The target is glutamine--fructose-6-phosphate aminotransferase (GlmS) from Sulfurisphaera tokodaii.

Target sequence: VIEEIKNAERVIVIGAGTSYHAGLYFSIELNRLGINSLPVIASEYYNVRSKKGDLVFAISQSGETIDVLQGIRMMRNSGAKIISLTNVIESAIARESDYKIYMRAGPEIGVAATKTFTTQLASILFILSVLKKENLKKMEK

Starting antibody Fv, with heavy (H:) and light (L:) chains each numbered sequentially: VH: EVQLVQSGAEVKKPGATVKISCKVSGGTFSSYAIHWVQQAPGKGLEWMGRINPSGGSTYYNQKFKDKATITADKSTDTAYMELSSLRSEDTAVYFCARGTYSGWSAPDYFDYWGQGTLVTVSS VL: DIQMTQSPSSVSASVGDRVTITCKASQGIDSYVAWYQQKPGKAPKLLIYAADSLQSGVPSRFSGSGSGTDFTLTISSLQPEDFATYYCQQYDSWTFGGGTKVEIK

Predicted starting complex, target first:
């Protein structure tokens, strides 16, 4: 997954509702690291023309968010690769993605909606920390 | 498994109208655009138009916009194409085909096809 | 209106032969190309999408390549079931090539 992000010509981050906001944060931080990124509100997926070389990072806790699913279907038509960040192993979005990241394996006891956003952010922060560490190695030369 | 089953062959006189059905099973009907393709005898394939079943919006090849009317019925998971004012040159096999998403814009290719419906227009 | 010029119009080949079919678009279409196989009396069957992506269930002897305007379908070792007509399609606005009939030599 990290190598796919580093090698992508552009990272498109698609999500709905709170997942969009998690994706927006991710996209902003990717751009700060020099990785070209575009955040997309899932219901507006049709405004984006994808290309071969794009990596689509799809955020959906359930893996069944309709607008996200429609978006990745359209974007795959260009040959773009799909990474899903979900909590459901055999969800539609996971099944239709090339790479799958499952949110923190510890299923949460408590309020599901609030925990879902925190888990999305934790996964995103981990990915960013690995990318930042590799960036620091380059600078130490 | 996804299947598209079309209505049977039709023989019509010039000036008549025909309505071809395309019933979709094995998937979520409203999630996928339905396209129609003409193949004249001994000829290649020609795209005619499509419908987004969710909202009923259509988009036609300019060549067919005054010939074909595409509709969909979500309650029966069935798309229809009506051909009006039939002429002998409308004799062809007509296919329905399923797109990969329900969006109103390209790009989209066709992963499942109906078996085709032969329409013969003769006096 | 994007035209797809497909060549050759027919190929006479033997089992085991390598067959190459080309399509040229009248303008750039990125990788929005599909390839279909059609046997007589049957509906077309999707082989390749996005210029070079193999559809699930399609044998690996089929491959696609190209981007922009020039696209190729290759059958690496022709089998008896591959004798059919092949069509390219651009799916930015949905135009088919004229077809290539692959026949027994």
């Amino acid at each position: 997954v990290i190598e796919e992000i580093k090698n992508a010509e552009r990272v498109i981050v698609i999500g709905a509702g709170t997942s969009y906001h998690a994706g927006l944060y991710f996209s902003i931080e990717l751009n700060r690291l020099g990785i070209n990124s575009l955040p997309v509100i899932a219901s507006e997926y049709y405004n984006v023309r994808s290309k071969k070389g794009d990596l689509v990072f799809a955020i959906s806790q359930s893996g069944e968010t309709i607008d996200v699913l429609q978006g990745i279907r359209m974007m795959r038509n260009s040959g773009a690769k799909i990474i899903s960040l979900t909590n459901v192993i055999e969800s539609a979005i996971a099944r239709e993605s090339d790479y799958k990241i499952y949110m923190r394996a510890g299923p949460e006891i408590g309020v599901a909606a609030t925990k879902t956003f925190t888990t999305q952010l934790a996964s995103i922060l981990f990915i960013l920390s690995v990318l930042k560490k590799e960036n620091l190695k380059k600078m130490e030369k | 498994e996804v299947q598209l089953v079309q209505s049977g062959a039709e023989v019509k006189k010039p000036g008549a109208t025909v309505k071809i059905s395309c019933k979709v099973s094995g998937g979520t009907f409203s999630s996928y655009a339905i396209h129609w393709v003409q193949q004249a005898p001994g000829k290649g394939l020609e795209w005619m138009g499509r419908i987004n079943p969710s909202g009923g919006s259509t988009y036609y090849n300019q060549k067919f916009k005054d010939k074909a009317t595409i509709t969909a019925d979500k309650s029966t998971d069935t798309a229809y194409m009506e051909l009006s004012s039939l002429r002998s040159e409308d004799t062809a096999v007509y296919f329905c085909a399923r797109g990969t998403y329900s969006g109103w814009s390209a790009p989209d290719y066709f992963d499942y096809w109906g078996q085709g419906t032969l329409v013969t227009v003769s006096s | 209106d994007i035209q797809m010029t497909q060549s050759p119009s027919s190929v006479s080949a033997s089992v085991g032969d390598r067959v190459t079919i080309t399509c040229k678009a009248s303008q750039g279409i990125d990788s929005y190309v599909a390839w279909y196989q059609q046997k007589p009396g049957k509906a077309p069957k999707l082989l390749i999408y996005a210029a070079d992506s193999l559809q699930s269930g399609v044998p690996s002897r089929f491959s696609g390549s190209g981007s922009g305007t020039d696209f190729t379908l290759t059958i690496s070792s022709l089998q008896p079931e591959d004798f059919a007509t092949y069509y390219c399609q651009q799916y930015d606005s949905w135009t088919f090539g004229g077809g290539t009939k692959v026949e027994i030599k």

All structures and outcomes here were computed by predicting each complex and scoring its interface, not measured.

The first variant introduced H:S105T/L:W94Y into the starting template. H:S105 grazed target Y46, while L:W94 had no stable target contact. Predicted affinity was higher, and this variant became the template. Neither new residue engaged the target, but H:P107 now packed against target M74. The benefit may have come from a shift in CDR-H3, though neither mutation can be credited alone.

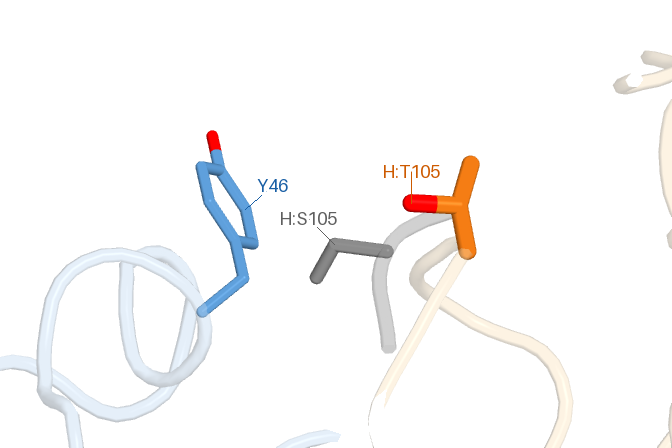
H:S105T beside target Y46, with the old side chain in gray, the new one in orange and the target in blue. Each close-up shows one of several predicted models, with close polar atoms joined by dashes; some don't hold up in repeat predictions, and the text doesn't count them.

In H:S31N/H:W104Y, the serine being replaced had a backbone hydrogen bond to target Q70, and the tryptophan rested against target Y46. The score was essentially unchanged, so the template stayed. Both replacements kept those contacts, suggesting tolerant positions, although H:Y101 lost its packing with target R73 and H:S102 its backbone bond to Q70.

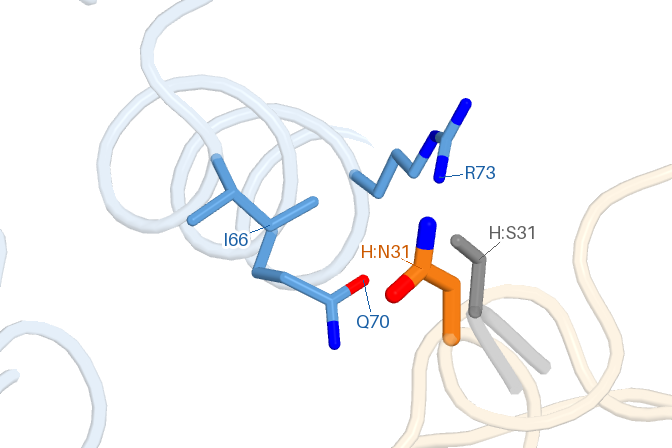
H:S31N with target I66, Q70 and R73.

H:S102T altered a serine whose backbone hydrogen-bonded to target Q70. The mutation was predicted to impair binding and was dropped. Threonine kept that bond and added hydrogen bonds to target Y45 and Q70, so the contacts do not explain the loss. Its branched side chain may have suited the loop less well.

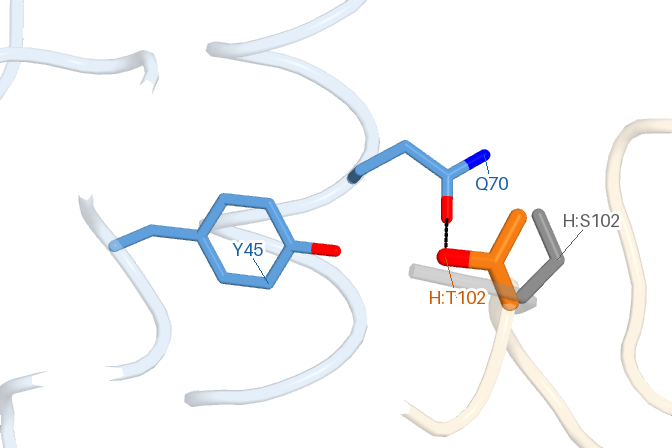
H:S102T with target Y45 and Q70.

Next came H:S57Y, at a CDR-H2 position without lasting target contact. This variant was inferior by the score and was set aside. The tyrosine found no partner, and H:W104 lost its packing against target Y46, perhaps because the added bulk disturbed CDR-H3.

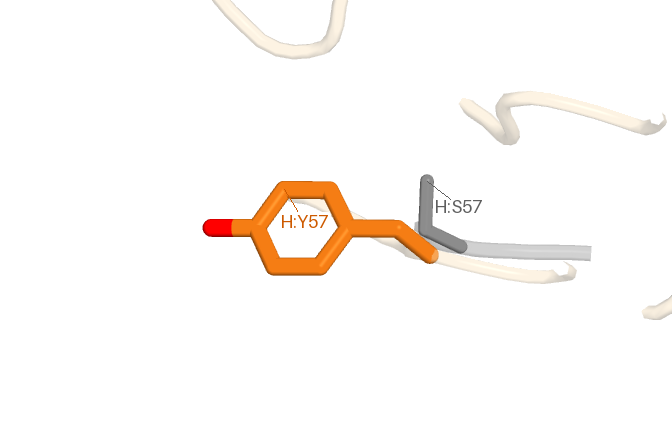
H:S57Y, with no target residue near enough to draw.

H:Y101I/H:P107Y/L:S31Q involved both chains. H:Y101 lay against target Y45, R73 and M74; H:P107 touched M74 and hydrogen-bonded through its backbone to target N77; L:S31 brushed target K52 and S78. The result was a large predicted loss, and the template stood.

H:I101 no longer reached Y45, whereas H:Y107 added a hydrogen bond to target R49 and L:Q31 packed against K52. Some neighbors gained contacts, but H:W104 lost its packing with target Y46, L:Y32 its packing with N77, and L:A50 its backbone bond to K52. Removing either the aromatic ring or the rigid proline could plausibly have rearranged the interface, but no mutation was isolated.

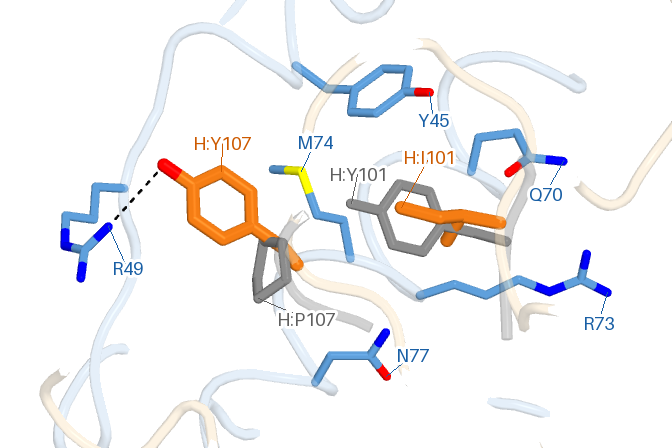
H:Y101I/H:P107Y with target Y45, R49, Q70, R73, M74 and N77.

Of the residues replaced in H:Y59S/H:W104Y/L:S93D, only H:W104 had a steady partner, target Y46. Predicted affinity was slightly higher, and all three mutations were carried forward. H:Y104 preserved the aromatic packing, and L:A50 settled against target S78. Since H:W104Y had also appeared in a neutral variant, the source of the gain is uncertain.

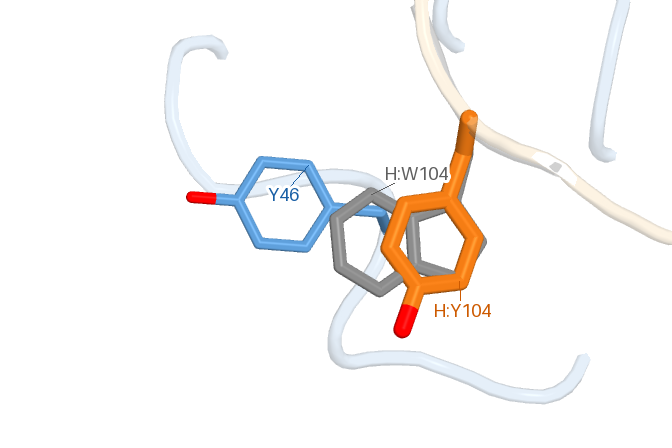
H:W104Y with target Y46.

H:A106S/L:V33L/L:S53D changed two residues lacking stable target contacts, along with L:S53, which only skimmed target K52. The variant scored about level with the template and was not kept. L:D53 formed a salt bridge with K52, while the other replacements stayed unengaged. An exposed charge pair may barely repay the cost of displacing water.

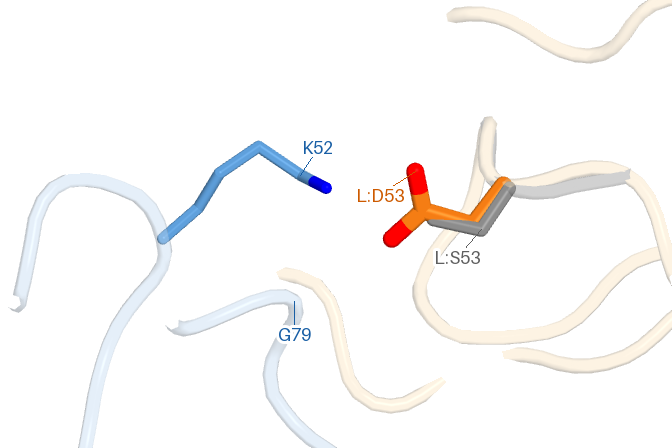
L:S53D with target K52 and G79.

H:A106S/L:S53D left L:V33 in place, again replacing the unengaged alanine and the serine at the edge of target K52. Predicted affinity hardly moved, and the template was retained. The same salt bridge appeared, so the leucine had probably not been masking a benefit.

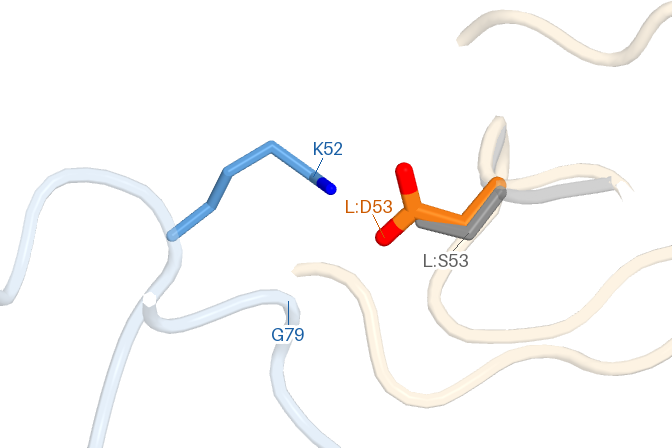
L:S53D alongside target K52 and G79.

H:Y32Q/H:S102N replaced a tyrosine that packed against and hydrogen-bonded to target R73, and a serine that by now bonded to target Q70 through both backbone and side chain. Predicted affinity was lower, and the pair was discarded. H:Q32 scarcely reached R73. H:N102 kept the backbone bond, traded the side-chain bond for packing, and bonded to target Y45. Elsewhere, H:G103 lost its backbone bond to Q70, and H:P107 and L:A50 lost their packing. Either mutation could have been responsible, by weakening the hold on R73 or by displacing CDR-H3.

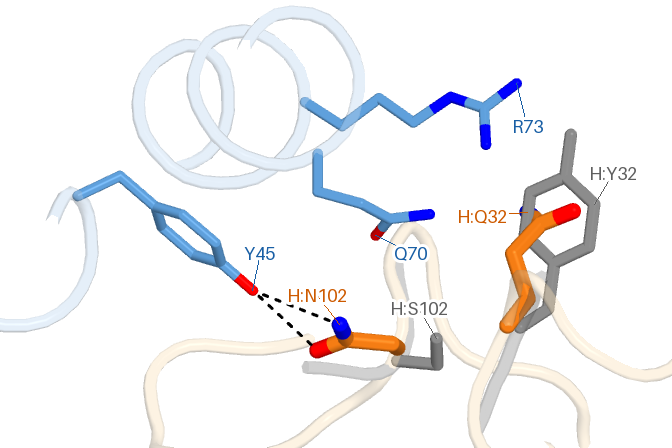
H:Y32Q/H:S102N with target Y45, Q70 and R73.

In H:T105P/L:S53D, the outgoing threonine had no steady partner and the serine lightly touched target K52. A slight predicted gain made this the template. L:D53 formed its salt bridge with K52, and although H:P105 did not engage the target, H:D108 gained a hydrogen bond to target N77. Proline may have helped by restricting the loop's shape, possibly in combination with the new charge.

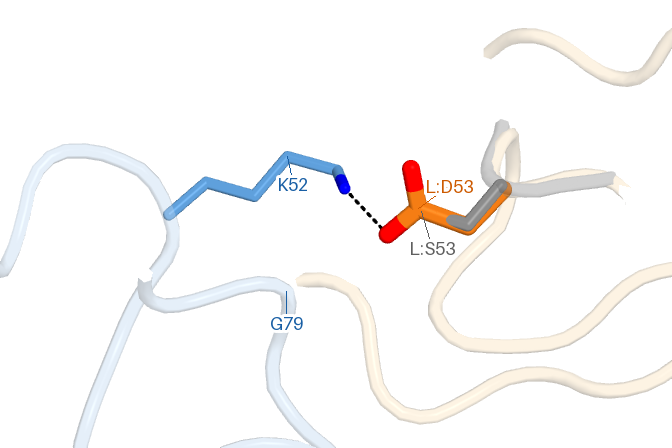
L:S53D near target K52 and G79.

H:P105T/H:A106S/L:Q55E altered three residues without persistent target contacts. The score showed no real difference, leaving the template in place. The replacements gained no partners, while H:Y101 lost its packing with target R73, H:S102 its side-chain bond to target Q70, and H:D108 its bond to target N77. Those particular contacts apparently carried little weight or were compensated.

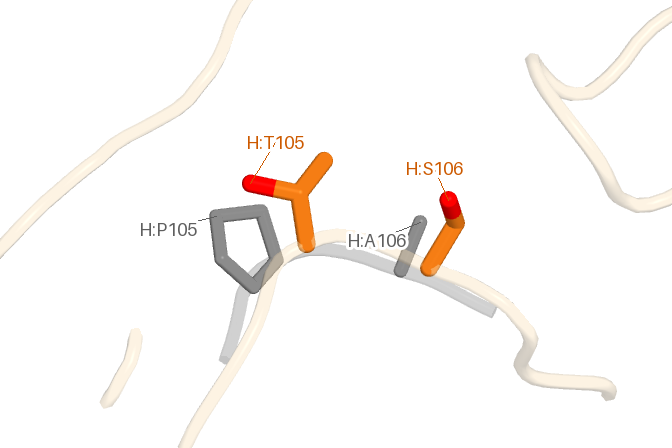
H:P105T/H:A106S, with no target residue within drawing range.

With H:Y104W/H:P105T/H:A106S, the only outgoing residue in steady contact was the tyrosine, against target Y46. Predicted binding was comparable, and the mutations were not adopted. Tryptophan also packed against Y46, H:S106 grazed target M74, and the H:D108 bond to target N77 disappeared. Either aromatic side chain seemed adequate beside Y46.

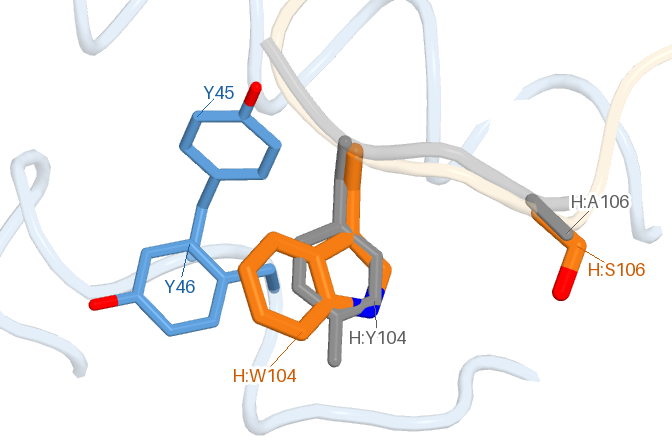
H:Y104W/H:A106S with target Y45 and Y46.

H:P105K exchanged only the proline, which had no stable contact of its own. It was neutral by the score, and the template remained. Lysine found no partner, and H:D108 again lost its bond to target N77. Proline thus appeared to support that bond, but neither seemed essential.

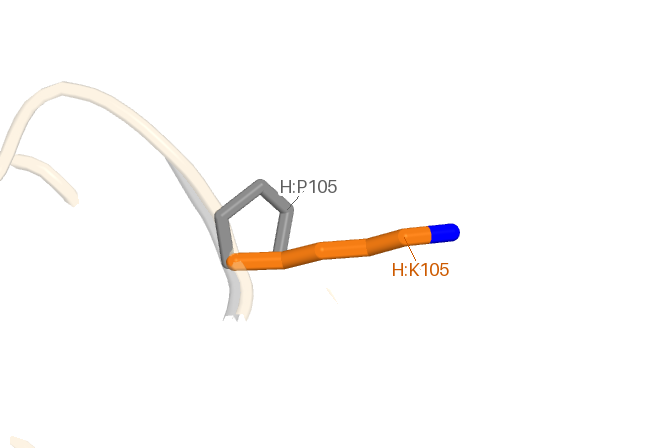
H:P105K, with no target residue close enough to show.

H:S31D/H:P105T/H:A106S combined mutations at two unengaged positions with one at H:S31, whose backbone bonded to target Q70. There was no clear predicted gain or loss, so none was kept. H:D31 retained that bond and formed a salt bridge with target R73, but H:Y101 stopped packing against R73 and H:D108 released target N77. These effects may have offset each other.

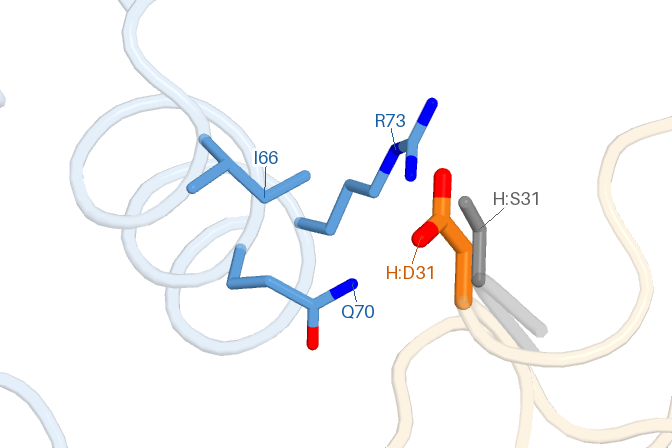
H:S31D with target I66, Q70 and R73.

L:K24Q/L:G28D/L:V33L changed CDR-L1 residues that had no consistent contact with the target. Predicted affinity stayed about the same, and the template was unchanged. The replacements were equally unengaged, suggesting that extra negative charge offered little without a partner.

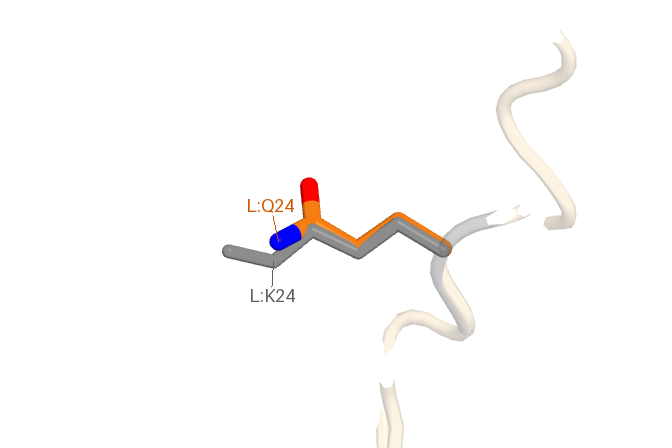
L:K24Q, with no target residue near enough to appear.

The best design overall carried H:Y59S/H:W104Y/H:S105P/L:S53D/L:S93D/L:W94Y. It was far superior to the start by the score, and its interface was predicted with confidence.

Final sequence: VH: EVQLVQSGAEVKKPGATVKISCKVSGGTFSSYAIHWVQQAPGKGLEWMGRINPSGGSTSYNQKFKDKATITADKSTDTAYMELSSLRSEDTAVYFCARGTYSGYPAPDYFDYWGQGTLVTVSS VL: DIQMTQSPSSVSASVGDRVTITCKASQGIDSYVAWYQQKPGKAPKLLIYAADDLQSGVPSRFSGSGSGTDFTLTISSLQPEDFATYYCQQYDDYTFGGGTKVEIK

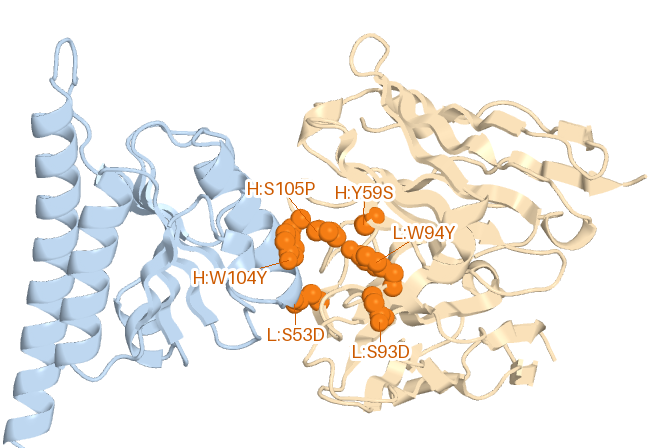
The final complex, with the target in pale blue, the binder in pale orange and side chains that differ from the start as orange spheres.

Against this target, the predictions favor aromatic packing and backbone hydrogen bonds along the helices. H:Y101 covers target Y45, R73 and M74, H:Y32 holds R73, and tyrosine or tryptophan at H:104 meets Y46. The small residues H:S31, H:S102 and H:G103 offer their backbones to target Q70. H:P107 rests against M74 and joins H:T100, H:D108, H:Y109, L:Y32 and L:Y91 around target N77.

At the target's basic loop, the favored design places aspartates, with L:D30 and L:D92 at R49 and L:D52 and L:D53 at K52, although added salt bridges did not reliably raise predicted affinity. H:105 tolerates threonine, proline or lysine, and the predicted gains came from combinations that left the central contacts intact. The predictions argue against enlarging H:S102 or placing tyrosine at H:57 and, less directly because those mutations came in groups, against replacing H:Y32, H:Y101 or H:P107.